The starting design was a 72-residue minibinder, modelled with its second and third helices resting against a loop and an adjoining helix of nucleoside 2-deoxyribosyltransferase.

Target sequence: MNEKIIVYVAGPLFSPAERRYLEEVTNQIEDLGFKTYLPHRDAGLAINIKEIGKKLIFKKNLEEINKANMMVVILNGLDVDSGTAFEMGCCFMQRKPIYGLVEDIRIGDVNSDFNLMISYSTKIFQSKKTLFNELQTILKNDSFKNNTDHPLHNEST

Starting binder sequence: SDELEELYSNDSDRWDIVEPALRIYQANVDRYPGGDPDDLLDEFDRLGLRFLDSDDSVEAFRELADFIDRLR

Predicted structure:
């Protein structure tokens, strides 16, 4: 039927807590009605394999960025992980929107606490509530664009 | 294995052959009694890279596929 919007989920994945947080956010995005790609869940971890495995993961992740319609990126931490920043650059150059989530209490001002390459390429949210409201709006507008009906409910009461 | 040989005879991209080869390697290596796990990982890495890069794809494929079949 209607093709689902594909979200590439990026973020730090090196600790078990980071992986659990990414999985939680990914599941919540899927519950809204998106299809997702999450690197460690769907391609694996680079730390457990030699060069051929690293090359395969790199290739797979790039292919999935190409397939995705947008990116949701976890920006927790004092610095953006370099792998995450590379993926964001790829997504930005393809003119695909990047939505950032930061729930790290050490980050107070998203406009001045991030490197300018991150802040100017990414719409950053400081809560799941505000991020998921934006994502729901995207789904509603996409469904509206696929509907041939004109906006019928312009009626004033 | 039959999966790898079918992919190769259908002229699949070499990357599309190496990915299932890695999956089969990972599923079998821990149970394989015939070698040091670190040496087996090094050999898979060498064979996979050679298959991706070699001008003689027939020989490189055969060596990779034979290695994977021995693990099973």
């Amino acid at each position: 039927m209607n093709e689902k919007i594909i979200v590439y989920v990026a973020g730090p994945l090196f600790s078990p807590a980071e992986r659990r947080y990414l999985e939680e956010v990914t599941n919540q995005i899927e519950d809204l009605g998106f299809k997702t790609y999450l690197p460690h869940r769907d391609a694996g971890l680079a730390i457990n394999i030699k060069e051929i495995g690293k090359k395969l993961i790199f290739k797979k992740n790039l292919e999935e960025i190409n397939k995705a319609n947008m990116m949701v990126v976890i920006l927790n931490g004092l610095d953006v992980d370099s792998g995450t920043a590379f993926e964001m650059g790829c997504c930005f150059m393809q003119r695909k929107p990047i939505y950032g989530l930061v729930e790290d209490i050490r980050i107070g001002d998203v406009n001045s606490d991030f490197n300018l390459m991150i802040s100017y390429s990414t719409k950053i949210f400081q809560s799941k509530k505000t991020l998921f409201n934006e994502l729901q709006t995207i789904l509603k507008n996409d469904s509206f664009k696929n509907n041939t009906d004109h906006p019928l409910h312009n009626e004033s009461t | 294995s039959d999966e790898l040989e079918e992919l190769y005879s259908n002229d699949s991209d070499r990357w599309d052959i190496v990915e299932p080869a890695l999956r089969i390697y990972q599923a079998n290596v821990d149970r394989y009694p015939g070698g040091d796990p670190d040496d087996l990982l090094d050999e898979f890495d060498r064979l996979g890279l050679r298959f991706l890069d070699s001008d003689d794809s027939v020989e490189a494929f055969r060596e990779l596929a034979d290695f994977i079949d021995r693990l099973r």

On binder helix 2, W15 lay against target K55, L56 and K59, and V18 against I52 and L56. From binder helix 3, F44, L49 and L52 gathered around target I52, binder L41 and D42 met target K50, and binder D45 hydrogen-bonded to the target backbone. All structures and outcomes described here were computed, and none was confirmed by experiment.

The first substitution, W15→F, replaced the tryptophan lying across target K55, L56 and K59. Against the starting design, it likely won on predicted binding. Phenylalanine touched the same residues, while binder D13 and D53 gained salt bridges to target K59 and K55, respectively, and binder D16 came near the like-charged target E63. The smaller ring may have let the surrounding surfaces settle closer. This variant became the current lead.

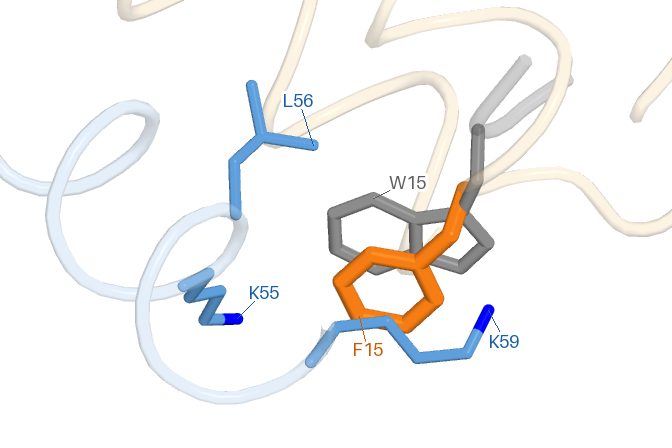
W15→F beside target K55, L56 and K59, with the old side chain gray, the new one orange and target residues blue. Dashes in these pictures mark polar contacts in a single prediction; the text counts only contacts that most of the models share.

D45→E lengthened a helix 3 aspartate that touched target K50 and I52 and hydrogen-bonded to the backbone of E51 and I52. Compared with the current lead, it was predicted to reduce affinity sharply, and no reliable bound arrangement emerged. Since the charge was unchanged, the extra methylene probably carried the carboxylate out of position at the start of the target helix.

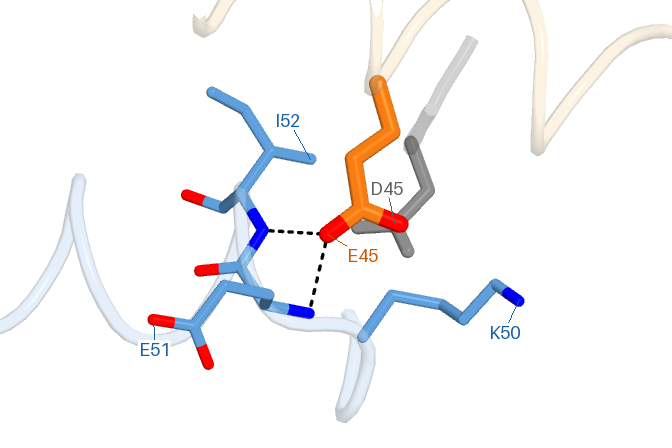
D45→E with target K50, E51 and I52.

E19→F/D36→P changed a helix 2 glutamate that only grazed target L56 and a loop aspartate with no lasting target contact. The predicted binding verdict was favorable. The binder shifted, with F19 settling against target A43, L56 and K60, and P36 against N48. Binder F15 exchanged target K55 for K60 and E63, and binder L22 reached G53, while binder V18 left I52 and the D13 salt bridge disappeared. The new ring plausibly buried nonpolar surface, and proline may have steadied the loop, but this variant could not separate their contributions. Both were carried forward.

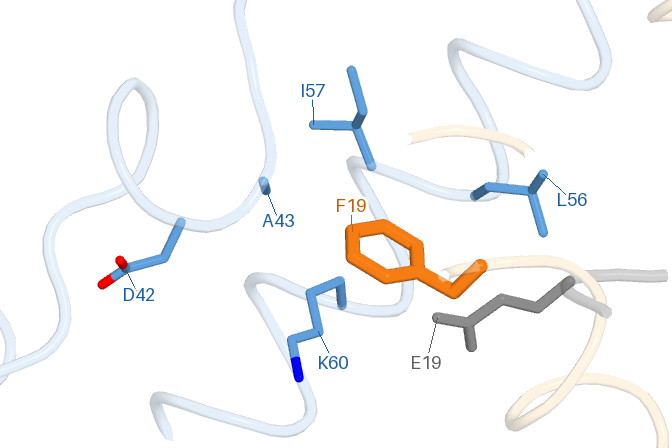
E19→F with target D42, A43, L56, I57 and K60.

F19→M/R23→K replaced that ring together with a helix 2 arginine that touched target A43 and hydrogen-bonded to the backbone of R41 and A43. Against the current lead, the pair likely lost heavily on predicted binding. Methionine retained the ring's partners, but lysine only brushed the target. Losing the arginine's hydrogen bonds was a plausible cause, although the more flexible methionine may also have contributed.

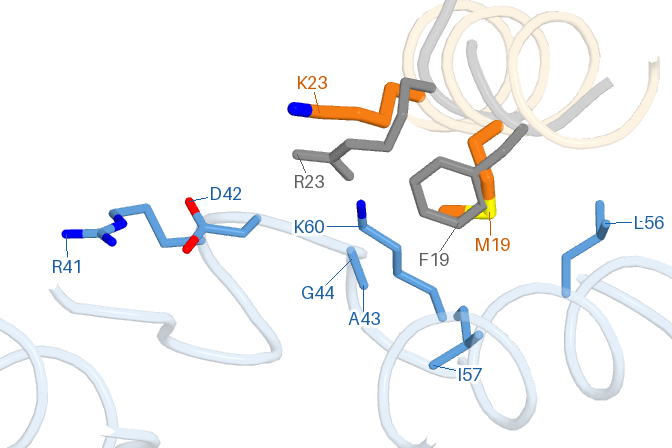
F19→M/R23→K with target R41, D42, A43, G44, L56, I57 and K60.

F19→N put a small amide where the ring had met target A43, L56 and K60. It was predicted to reduce affinity greatly relative to the current lead, and the binder could not be placed with confidence. A short polar group presumably made a poor cover for alanine, leucine and the hydrocarbon stem of lysine.

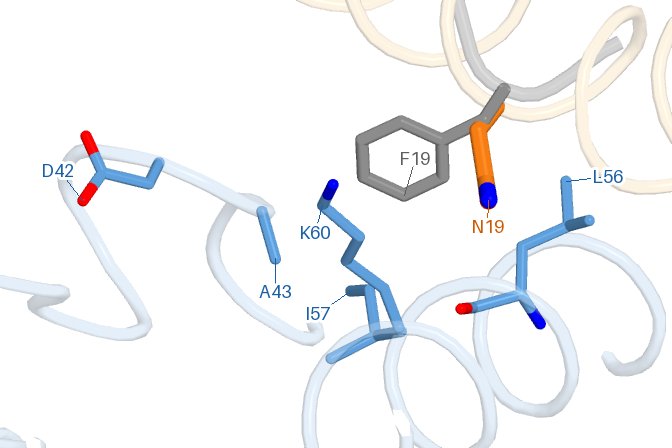
F19→N with target D42, A43, L56, I57 and K60.

F19→I offered the same target patch a branched aliphatic side chain. Here the computed verdict was strongly unfavorable, with no dependable model of the complex. Hydrophobicity alone was apparently insufficient, suggesting that the reach and flat face of phenylalanine mattered.

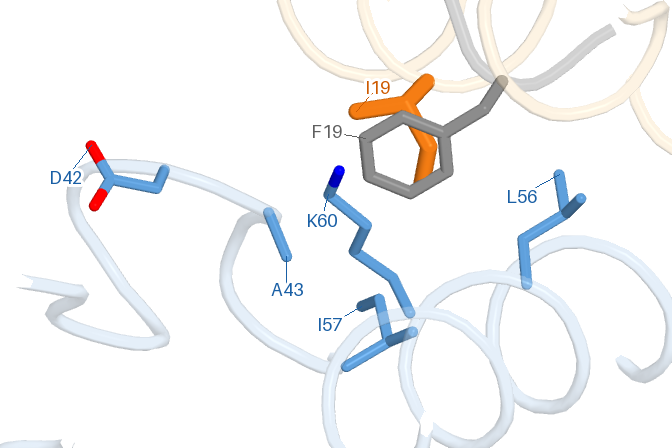
F19→I with target D42, A43, L56, I57 and K60.

One turn along helix 2, L22→I altered the leucine resting on target G53 and L56. Against the current lead, it likely lost by a wide margin on predicted binding. No trustworthy pose remained to explain why, but branching nearer the backbone may have spoiled a close fit over the target glycine.

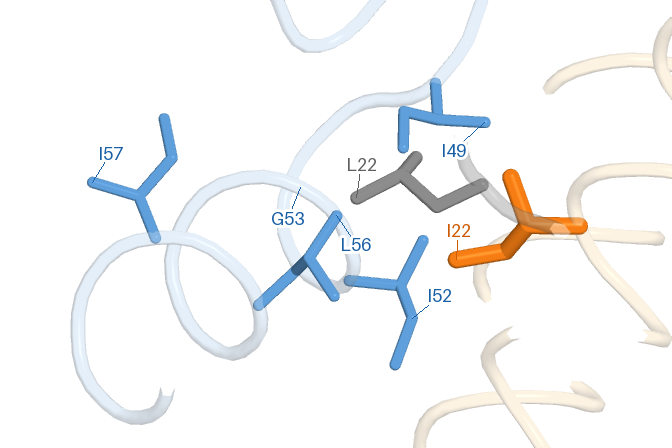
L22→I with target I49, I52, G53, L56 and I57.

R23→S/D45→T changed two residues bonded to the target backbone, the arginine at R41 and A43 and the aspartate at E51, I52 and G53. Compared with the current lead, the pair was predicted to reduce affinity severely, and the binder's placement became uncertain. Serine probably lacked the necessary reach and threonine the carboxylate, though neither could be blamed individually.

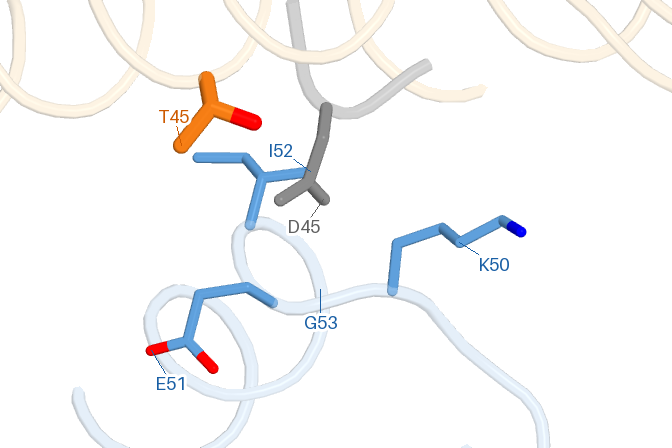
D45→T with target K50, E51, I52 and G53.

Q26→Y/L41→M replaced a helix 2 glutamine bonded to the backbone of target L45 and a helix 3 leucine lying on target N48, I49 and K50. The modelled binding verdict was unfavorable. Tyrosine kept the hydrogen bond and added contact with target G44 and I49, whereas methionine lost I49. Elsewhere, binder D38 gained a salt bridge to K50, but binder D45 lost its bond to G53. The added contacts apparently did not offset the disturbed fit, and each substitution's share remained unresolved.

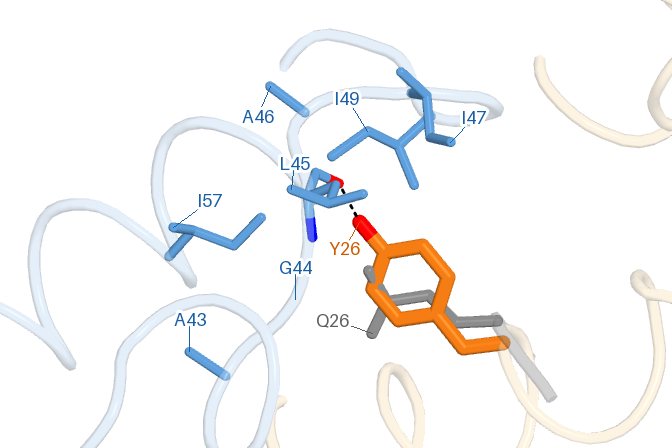
Q26→Y with target A43, G44, L45, A46, I47, I49 and I57.

L22→E introduced a charge where leucine had covered target G53 and L56. Against the current lead, it likely lost badly on computed binding, yielding no credible pose. Burying a carboxylate there would be costly, and together with the isoleucine result this suggested a need for both nonpolar character and a suitable shape.

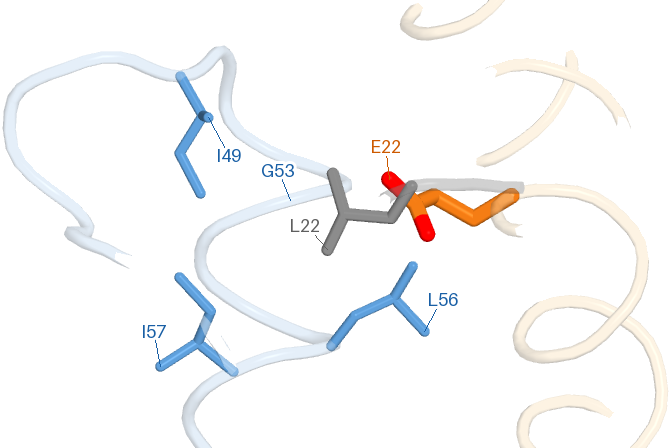
L22→E with target I49, G53, L56 and I57.

L41→F enlarged the leucine on the target loop residues N48, I49 and K50. It was predicted to reduce affinity compared with the current lead. The ring touched the same residues, so the contacts did not explain the loss.

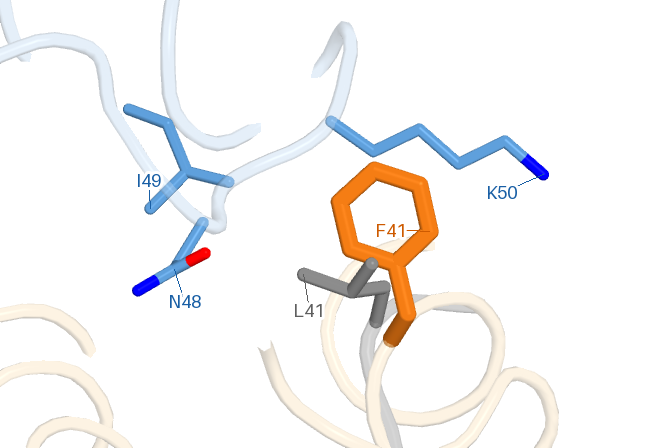
L41→F with target N48, I49 and K50.

F15→L/L22→M changed the ring spanning target L56, K59, K60 and E63, along with the leucine over G53 and L56. For this pair, the predicted verdict was unfavorable. Binder L15 no longer reached K60 or E63, although M22 added target I57. Binder Y25 also lost contact with target I49, and binder D45 its bond to G53. Either reduced coverage at position 15 or rearrangement around the methionine could have been responsible.

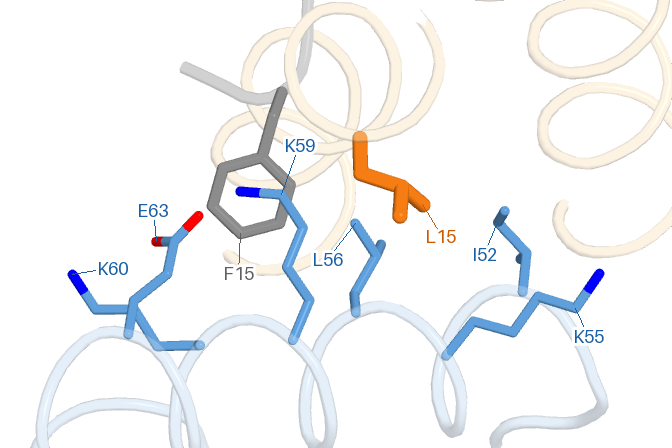
F15→L with target I52, K55, L56, K59, K60 and E63.

F19→A exchanged the ring on target A43, L56 and K60 for a methyl group. Against the current lead, it likely lost heavily on predicted binding. Alanine only grazed L56, and the binder shifted, with F15 returning from target K60 and E63 to K55, V18 regaining target I52, and L22 leaving target G53. These earlier contacts came back even with binder P36 in place, suggesting that the ring at position 19 held the newer arrangement.

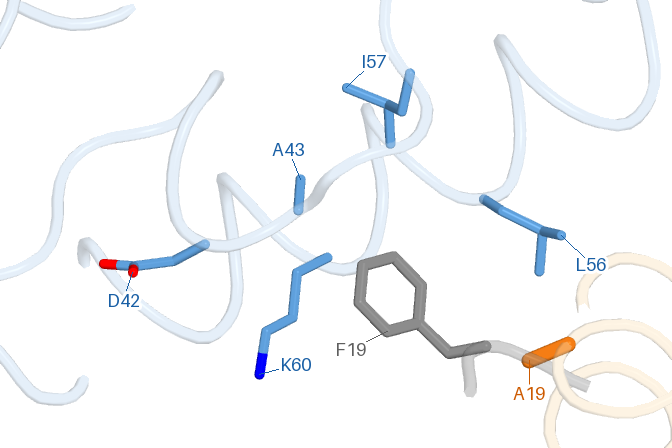
F19→A with target D42, A43, L56, I57 and K60.

V29→Q replaced a helix 2 valine that only skimmed target N48. Compared with the current lead, it was predicted to reduce affinity. Glutamine formed a hydrogen bond to the N48 backbone, but binder Y25 lost its own bond there, and binder L41 parted from target I49. The new interaction seemed to displace an existing one.

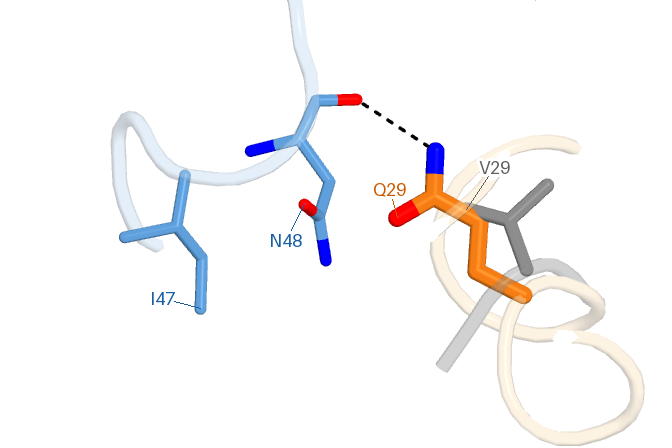
V29→Q with target I47 and N48.

L49→R placed a positive charge on helix 3 where leucine had rested against target I52. The predicted binding verdict was favorable. Arginine kept that contact and added a salt bridge to target E51, though it also came near the positive target K55. Binder D45 no longer lay against E51 and lost its bond to G53. The new ion pair probably outweighed these costs, with the arginine's hydrocarbon stem standing in for leucine. This variant became the current lead.

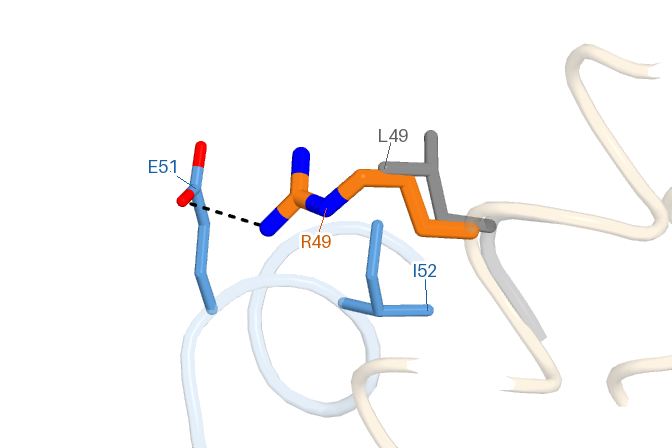
L49→R with target E51 and I52.

D13→S changed a loop aspartate that by now had no persistent contact with the target. Against the current lead, it likely tied on predicted binding. Serine found no lasting partner either, consistent with a position outside the interface, and the substitution was not retained.

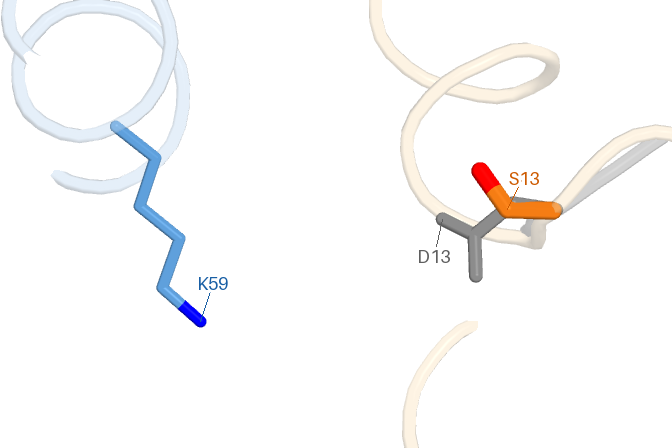
D13→S with target K59.

The best design overall carried W15→F/E19→F/D36→P/L49→R. Its interface was modelled with confidence, and its predicted binding was far better than that of the starting design.

Final binder sequence: SDELEELYSNDSDRFDIVFPALRIYQANVDRYPGGPPDDLLDEFDRLGRRFLDSDDSVEAFRELADFIDRLR

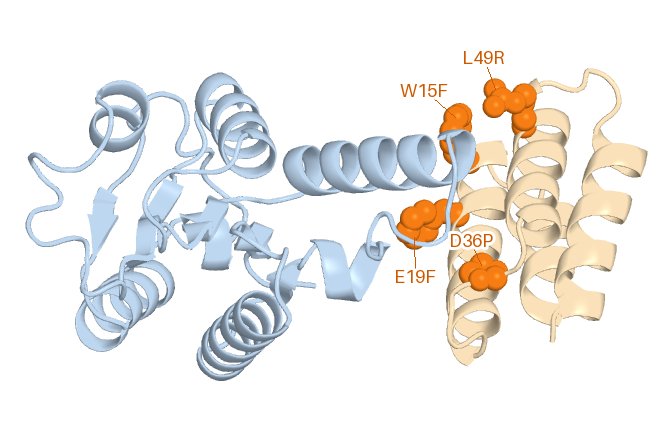
The final complex, with the target pale blue, the binder pale orange and the side chains that differ from the start shown as orange spheres.

For this target, the predictions favored a nonpolar face on binder helix 2 that covered target L56, with phenylalanine at positions 15 and 19 and leucine at 22. Around it they favored side chains able to hydrogen-bond to the target backbone, notably a short aspartate at 45 and probably arginine at 23, supported by Y25 and Q26. On helix 3, leucine at 41 suited the target loop, D42 paired with target K50, and arginine at 49 both covered target I52 and reached E51. The predictions argued against small, polar or aliphatic replacements at 19, charge or branching near the backbone at 22, a ring at 41, a longer acid at 45, and a side chain at 29 that competed for an existing hydrogen bond.